A nanobody against a carrier domain, swap by swap

The starting design was a 117-residue nanobody that sat against its target, a carrier domain-containing protein, using framework residues as well as its three CDR loops. All structures and binding effects described here were computed, not measured.

The target sequence was: MITSKVHAIWGRALNRDDFSDDDNFFILGGNSLTMTRIQREIHAEIGVAVPMDLLFRKSTVKEISEHIGAALSAD

The nanobody began as: EVQLVESGGGLVQPGGSLTLSCAASGFTISNADMAWYRQAPGKKRELVAFIFVGGIPYYMDSVKGRFTISRDNAKNSVYLQMNSLRAEDTAVYYCAAYDLVLNRLSWGQGTLVTVSS

A model of the two together, with the target as the first chain:
Amino acid sequence: MITSKVHAIWGRALNRDDFSDDDNFFILGGNSLTMTRIQREIHAEIGVAVPMDLLFRKSTVKEISEHIGAALSAD
Amino acid sequence: EVQLVESGGGLVQPGGSLTLSCAASGFTISNADMAWYRQAPGKKRELVAFIFVGGIPYYMDSVKGRFTISRDNAKNSVYLQMNSLRAEDTAVYYCAAYDLVLNRLSWGQGTLVTVSS
Repeated sequence: MITSKVHAIWGRALNRDDFSDDDNFFILGGNSLTMTRIQREIHAEIGVAVPMDLLFRKSTVKEISEHIGAALSAD
Repeated sequence: EVQLVESGGGLVQPGGSLTLSCAASGFTISNADMAWYRQAPGKKRELVAFIFVGGIPYYMDSVKGRFTISRDNAKNSVYLQMNSLRAEDTAVYYCAAYDLVLNRLSWGQGTLVTVSS
């Protein structure tokens, strides 16, 4: 559920849907503009504010979804 | 023709230092995010450091505090200063450019860094 939302957010930002949850955002062609967009969309759609340095370090759908899930559970 | 040419790789002892350079041609890096990746034999290519178009650098935890990425837009070049090198830093290092105007990702040919006593 969280992973599906994050996958969709990435797909819109990258204008593609041919990637797995283990693929690195930047290798797929992501950049600073698209990363800012996914940060904003994660906040808007999921309600979690993810710092830019964490998005950089957790740059697969799987990795960032695990962080988001943990953040939501700690509420 | 977009080209990224890495240089500065070589053999160095553990604890040593190297400076990698990446010269860009065919576009201006002033419109691009720039990055260094590395690939060890039998492993996936992994991000090392990223410097956004505005100059803000980001580092993976494995290199933070030891490596420094910098850009020189006037020379159309990006650098990676590598200090306190370890055996696990042995890899082919690649420069990458994320052209924000053309929405294009370009790669260099790679430069080999070997950290061995």

Numbering runs sequentially along each chain, without an antibody scheme. The binder's L47 and F50 covered the target's F26 and F56, while its Y58 leaned on target D53 and F56. In CDR1, D33 hydrogen-bonded to both the backbone and side chain of target S32. From CDR3, Y98 lay along the target's loop from G29 to N31, and L100 met target N31 and L33. In the framework, Y37 touched target I27, M60 touched target F56, and D61 formed a salt bridge with target R57. Each variant was built from the best design so far, the baseline, and compared with it.

D33L and Y59M, applied to this binder, were predicted to yield a far looser complex. Leucine could not supply the aspartate's hydrogen bonds to target S32, whereas Y59 had only grazed target F56 and R57. The variant had no reliable pose, so its new contacts were unknown.

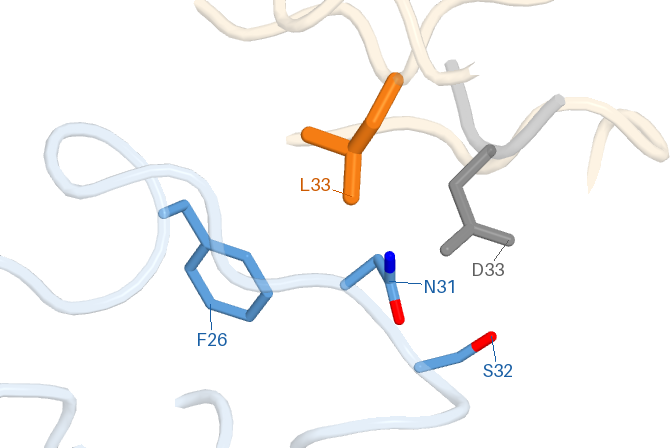
Binder swap D33L beside target F26, N31 and S32, with the old side chain gray, the new one orange and target residues blue. These views use one predicted model apiece and draw its polar contacts as dashes; a bond that most other predictions lack is treated as absent in the text.

The predicted effect of Y58R and Y98L on binding was negative. One swap took an aromatic ring away from target D53 and F56. The other removed a ring that lined the target's loop and hydrogen-bonded to its F26 backbone. Either loss could have mattered, and the new arrangement remained uncertain.

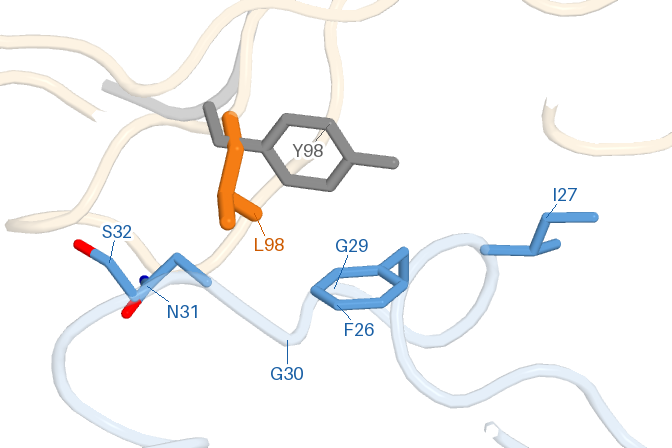
Y98L laid onto the earlier pose, near target F26, G29, G30 and N31.

With D33E, F52M and Y58L, the binder was expected to hold the target less firmly. D33 and F52 had both met target S32, and Y58 had rested on target D53 and F56. Keeping the negative charge was evidently not enough in this combination, which could not be placed with confidence.

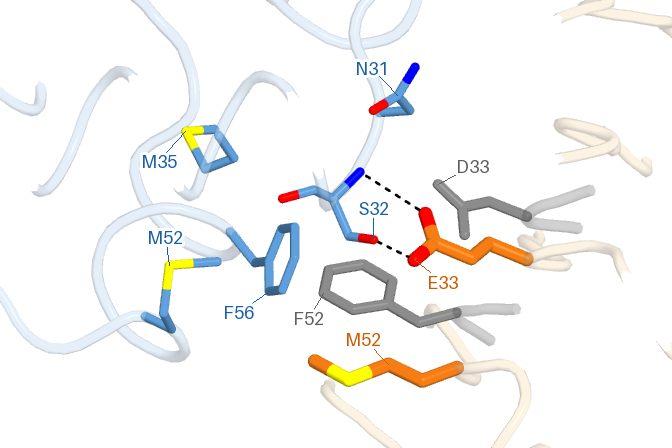
D33E and F52M near target S32, M35 and M52.

D33H and L100V, when placed in the baseline, shifted predicted binding unfavorably. Histidine replaced the acid facing target S32, and valine shortened the reach toward target N31 and L33. No dependable pose emerged to show how either fitted.

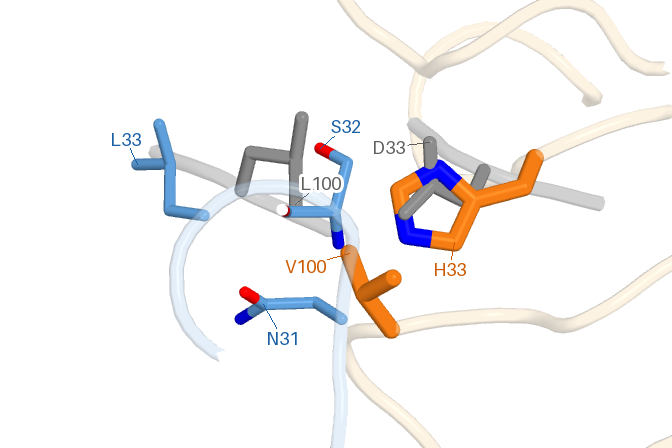
D33H and L100V beside target N31, S32 and L33.

Y58I and L100S yielded a looser binder in the prediction. The pose was unresolved, but both swaps plausibly reduced coverage of the target, at D53 and F56 for the first and at N31 and L33 for the second.

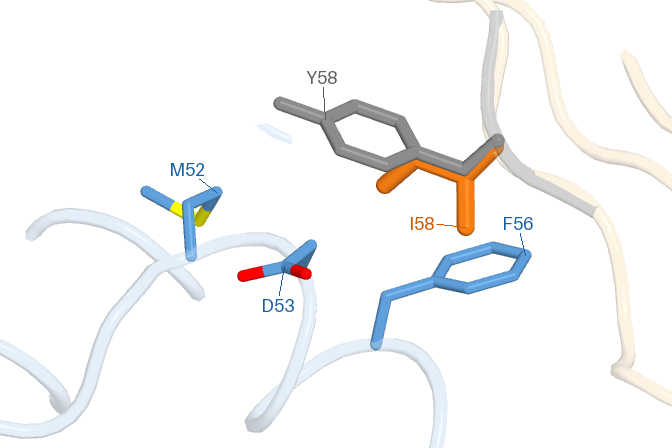
Y58I laid onto the earlier pose, beside target M52, D53 and F56.

The computed effect of Y59L alone was negative. This tyrosine had scarcely reached target F56 and R57, and the variant had no trustworthy pose, so the contacts did not explain the loss.

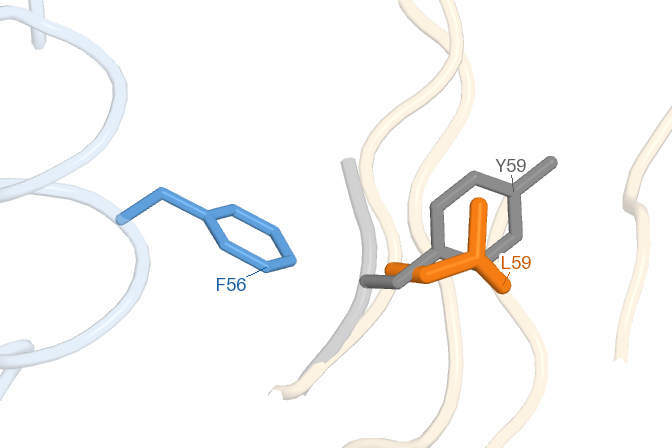
Y59L laid onto the earlier pose, near target F56.

With D33T, the modelled binder held the target far less firmly. Here the swap at position 33 stood alone. Although the new pose was uncertain, the likely cost was the hydrogen bonding to target S32: a carboxylate can accept bonds from a backbone NH and a serine hydroxyl together, which a small neutral threonine would struggle to match.

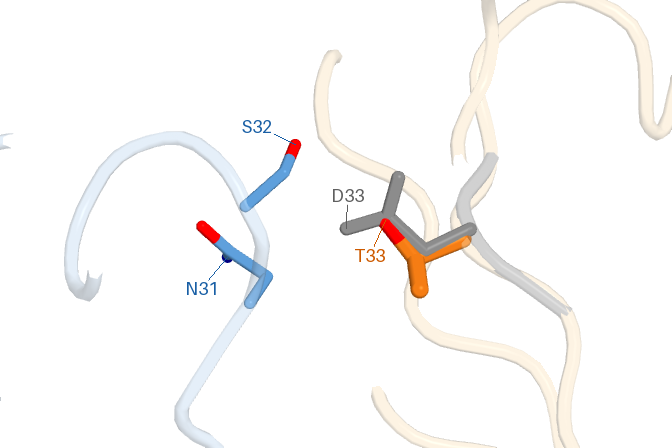
D33T laid onto the earlier pose, beside target N31 and S32.

F50Y and Y58F, when placed in the baseline, shifted predicted binding favorably. Y50 kept the old contacts with target F26 and F56, while F58 stayed on target D53 and F56 and added M52. Both rings survived, one gaining a hydroxyl and the other losing one. A less polar ring may have suited the methionine, though neither swap was tested alone. Both were carried forward.

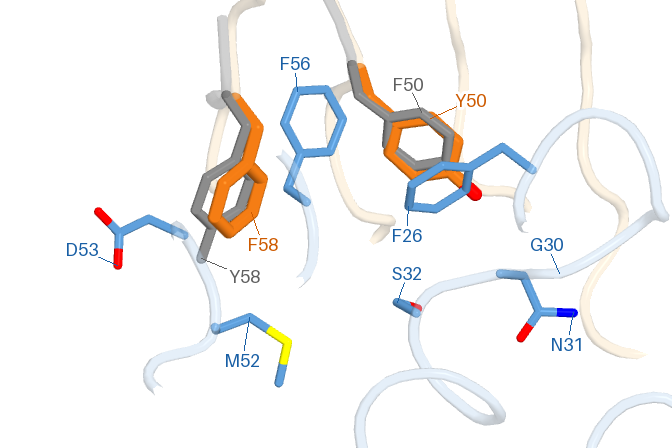
Y58F and F50Y among target F26, M52, D53 and F56.

Y98H, L100R and R104L, applied to this new baseline, yielded a binder predicted to be tighter. H98 remained against target F26 but hydrogen-bonded to the backbone of G30 instead of F26. R100 kept the contacts with target N31 and L33 and added a hydrogen bond to S32. Position 104 had no lasting contact before or after. Nearby, binder N103 gained a hydrogen bond to target N31, and binder L105 settled on target I27, suggesting that CDR3 had adjusted as a whole. All three swaps were kept.

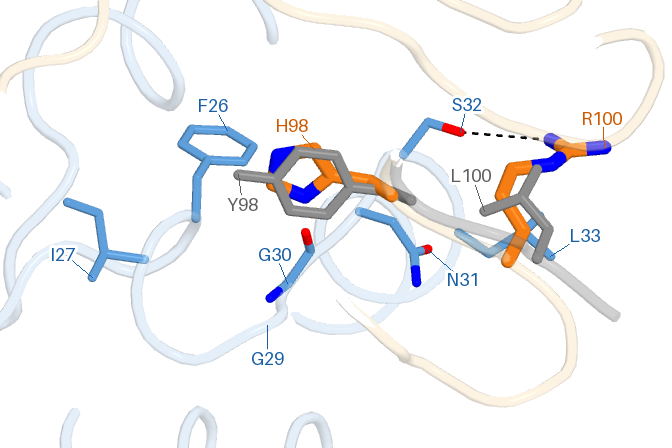
Y98H and L100R near target F26, G30, N31, S32 and L33.

The predicted effect of D33Q, F52L and D99S was strongly negative. The binder gave up its carboxylate at target S32 and its ring against target S32 and M52, while D99 had only brushed target N31. With no secure pose to inspect, the earlier D33T result made the loss of D33 the leading suspect.

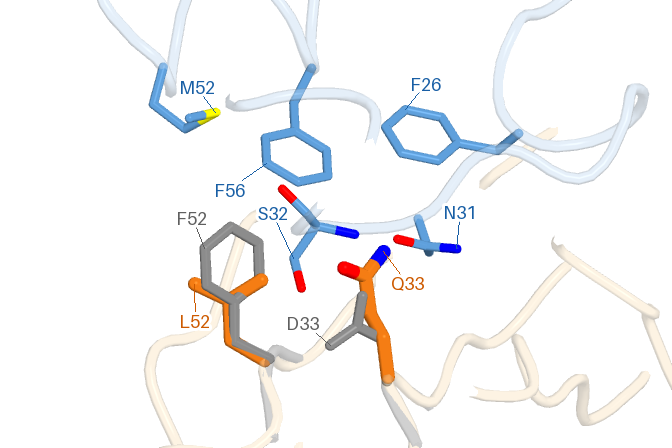
D33Q and F52L laid onto the earlier pose, near target S32 and M52.

With F52T, the binder was predicted to hold the target more firmly. Phenylalanine had pressed on target S32 and M52, whereas threonine hardly reached S32. Binder D33 also stopped packing against that serine, though its hydrogen bonds remained, and F58 left target M52. Binder K64 even came near the like charge of target R57. Yet binder Y50 gained a hydrogen bond to the target's S32 backbone, so removing bulk may have allowed a better polar fit. T52 joined the baseline.

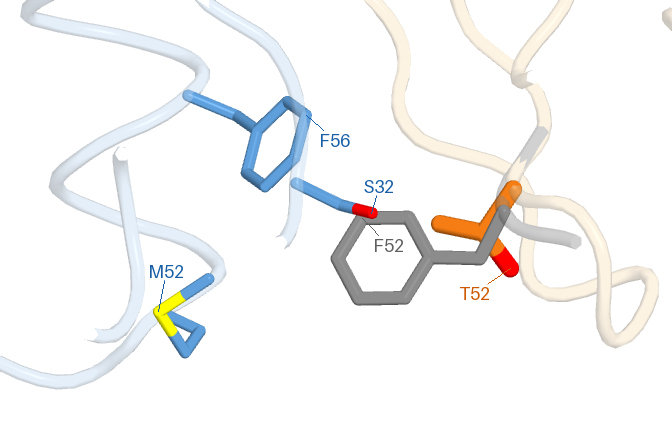
F52T beside target S32, M52 and F56.

R100M and L105W, placed in that baseline, shifted computed binding sharply for the worse. M100 still met target N31 and L33 but lacked arginine's hydrogen bond to S32. W105 left target I27, which binder W107 took up, and bonded to the target's F26 backbone. Meanwhile, binder H98 abandoned target F26 and G30 for N31. The bulky tryptophan may have disturbed the histidine's seat.

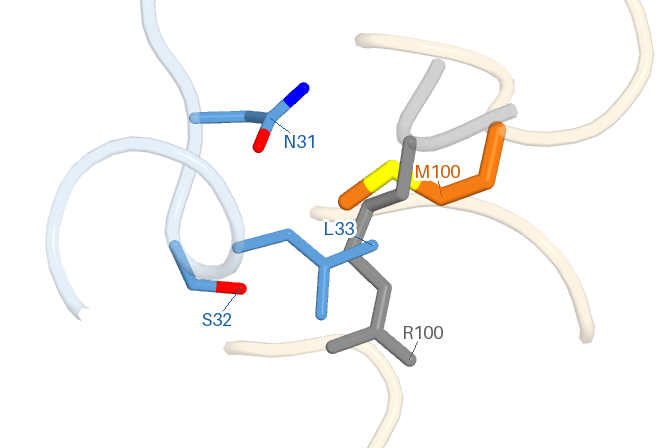
R100M beside target N31, S32 and L33.

D33E, D99Y and N103R were expected to yield a looser binder. E33 preserved the hydrogen bonds to target S32, and position 99 went from grazing target N31 to bonding with it through the backbone. However, R103 lost asparagine's bond to N31 and merely skimmed target L14, L28 and G29. Binder Y50 also lost its bond to target S32, and R100 its packing on target N31. Perhaps the longer acid altered the spacing around the serine.

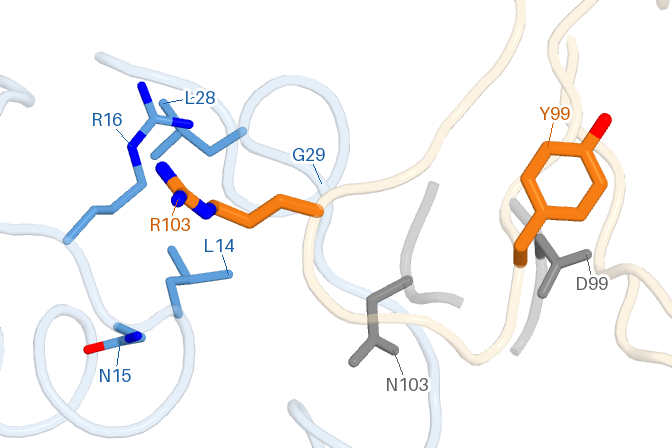
N103R and D99Y near target L14, L28 and G29, with the old binder laid onto the new pose.

The modelled effect of H98T, N103H and L105W was strongly negative. T98 lost histidine's hold on target F26 and G30, and H103 lost the bond to target N31. W105 moved from target I27 onto F26 and G29, bonding to the F26 backbone, and binder F58 regained target M52. These gains apparently could not replace the earlier CDR3 arrangement.

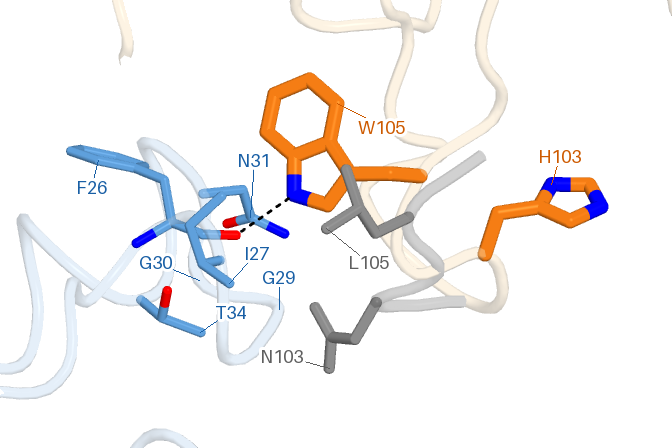
L105W and N103H near target F26, I27, G29 and N31.

With F58A, N103G and L105R, the binder's predicted hold was much weaker. Alanine stripped away the ring facing target D53 and F56, glycine removed the side chain bonded to target N31, and arginine put a charge where leucine had met target I27. Any of these could have contributed, and no clear pose was found.

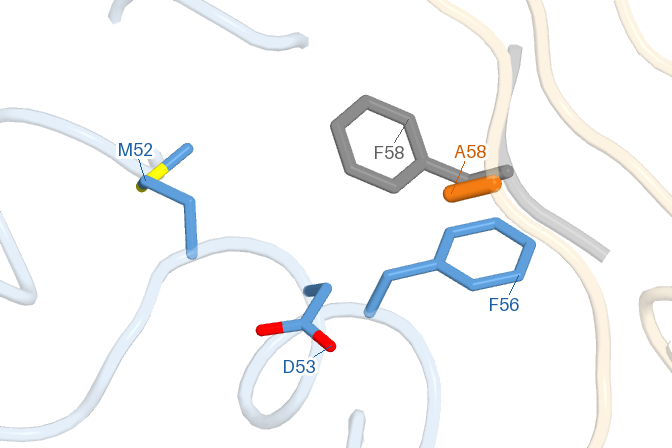
F58A beside target M52, D53 and F56.

F58L, R100K and N103P, when placed in the baseline, shifted predicted binding very unfavorably. L58 kept target F56 but lost D53. K100 gave up arginine's contacts along target N31 to L33, bonding to N31 only through its backbone, as binder D99 now did too. P103 exchanged a hydrogen bond to target N31 for contact with L14 and G29. Proline restricts the backbone and may have reshaped CDR3.

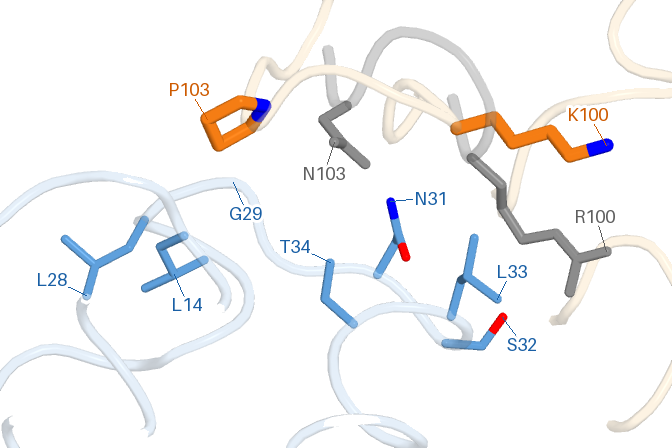
R100K and N103P near target L14, G29, N31 and L33.

I29F and R100L, applied to the baseline, yielded a tighter binder in the prediction. Position 29 made no persistent target contact in either form. The restored L100 rested on target N31 and L33 without arginine's bond to S32, and binder N103 lost its bond to target N31. Leucine is a natural partner for another leucine, but the contacts alone did not explain the gain. Both swaps were kept.

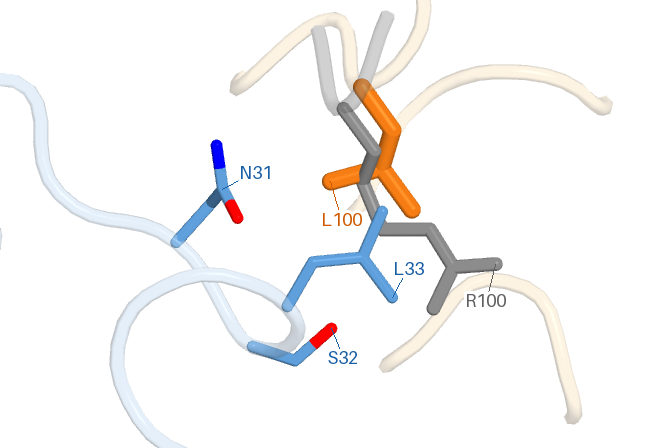
R100L beside target N31, S32 and L33.

The computed effect of D33I, T52S and L105W was strongly negative. Isoleucine removed the acid bonded to target S32, and tryptophan replaced the leucine on target I27, echoing earlier losses. T52 had barely reached target S32. The pose was too uncertain to say more.

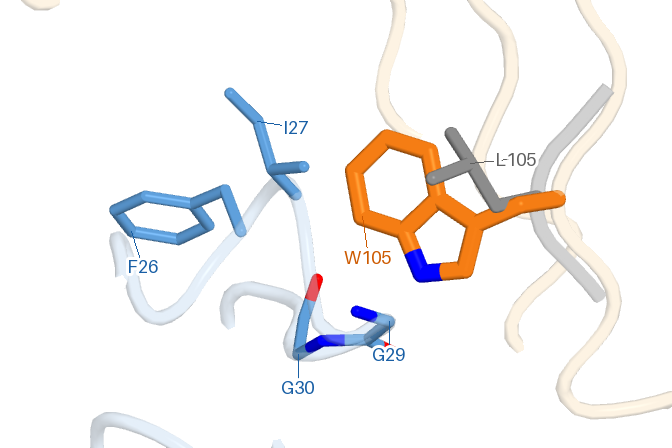
L105W laid onto the earlier pose, near target F26, I27, G29 and G30.

The best design overall carried I29F, F50Y, F52T, Y58F, Y98H and R104L, with position 100 back at its original leucine. It was predicted to bind far better than the start, and its interface was modelled with confidence.

Its sequence was: EVQLVESGGGLVQPGGSLTLSCAASGFTFSNADMAWYRQAPGKKRELVAYITVGGIPFYMDSVKGRFTISRDNAKNSVYLQMNSLRAEDTAVYYCAAHDLVLNLLSWGQGTLVTVSS

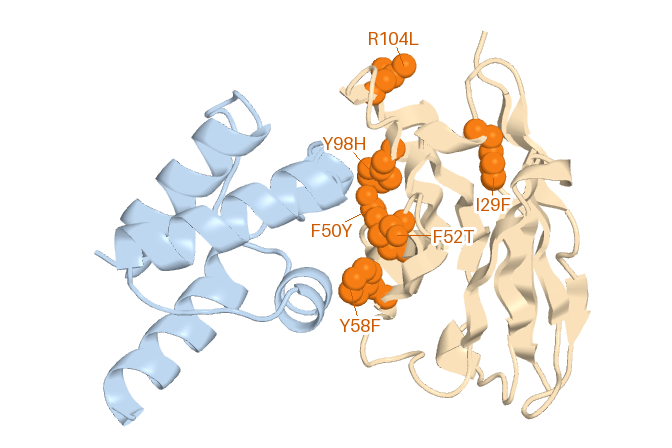
The whole final complex, with the target pale blue, the binder pale orange and the side chains that differ from the start as orange spheres.

So what did this target want from a binder? Above all, the predictions favored aspartate at binder position 33, hydrogen-bonded to target S32. Every variant that replaced it fell behind, although only threonine was tested alone. They favored aromatic rings at 50 and 58 over the target's F26 and F56 patch, with a small threonine at 52 that seemed to let Y50 reach the S32 backbone. In CDR3, they favored histidine at 98 against target F26 and G30, leucine at 100 against target N31 and L33, and leucine at 105 against target I27. The framework's Y37, L47, M60 and D61 completed the interface but were never varied.

The predictions argued against shortening Y59 to leucine and, from combined swaps only, against removing the ring at 58 or putting tryptophan or arginine at 105. Extra bulk and extra hydrogen bonds were no guarantee of improvement. The favored binder kept a precise polar grip on the target's S32, with aromatic rings and modest hydrophobic side chains around it.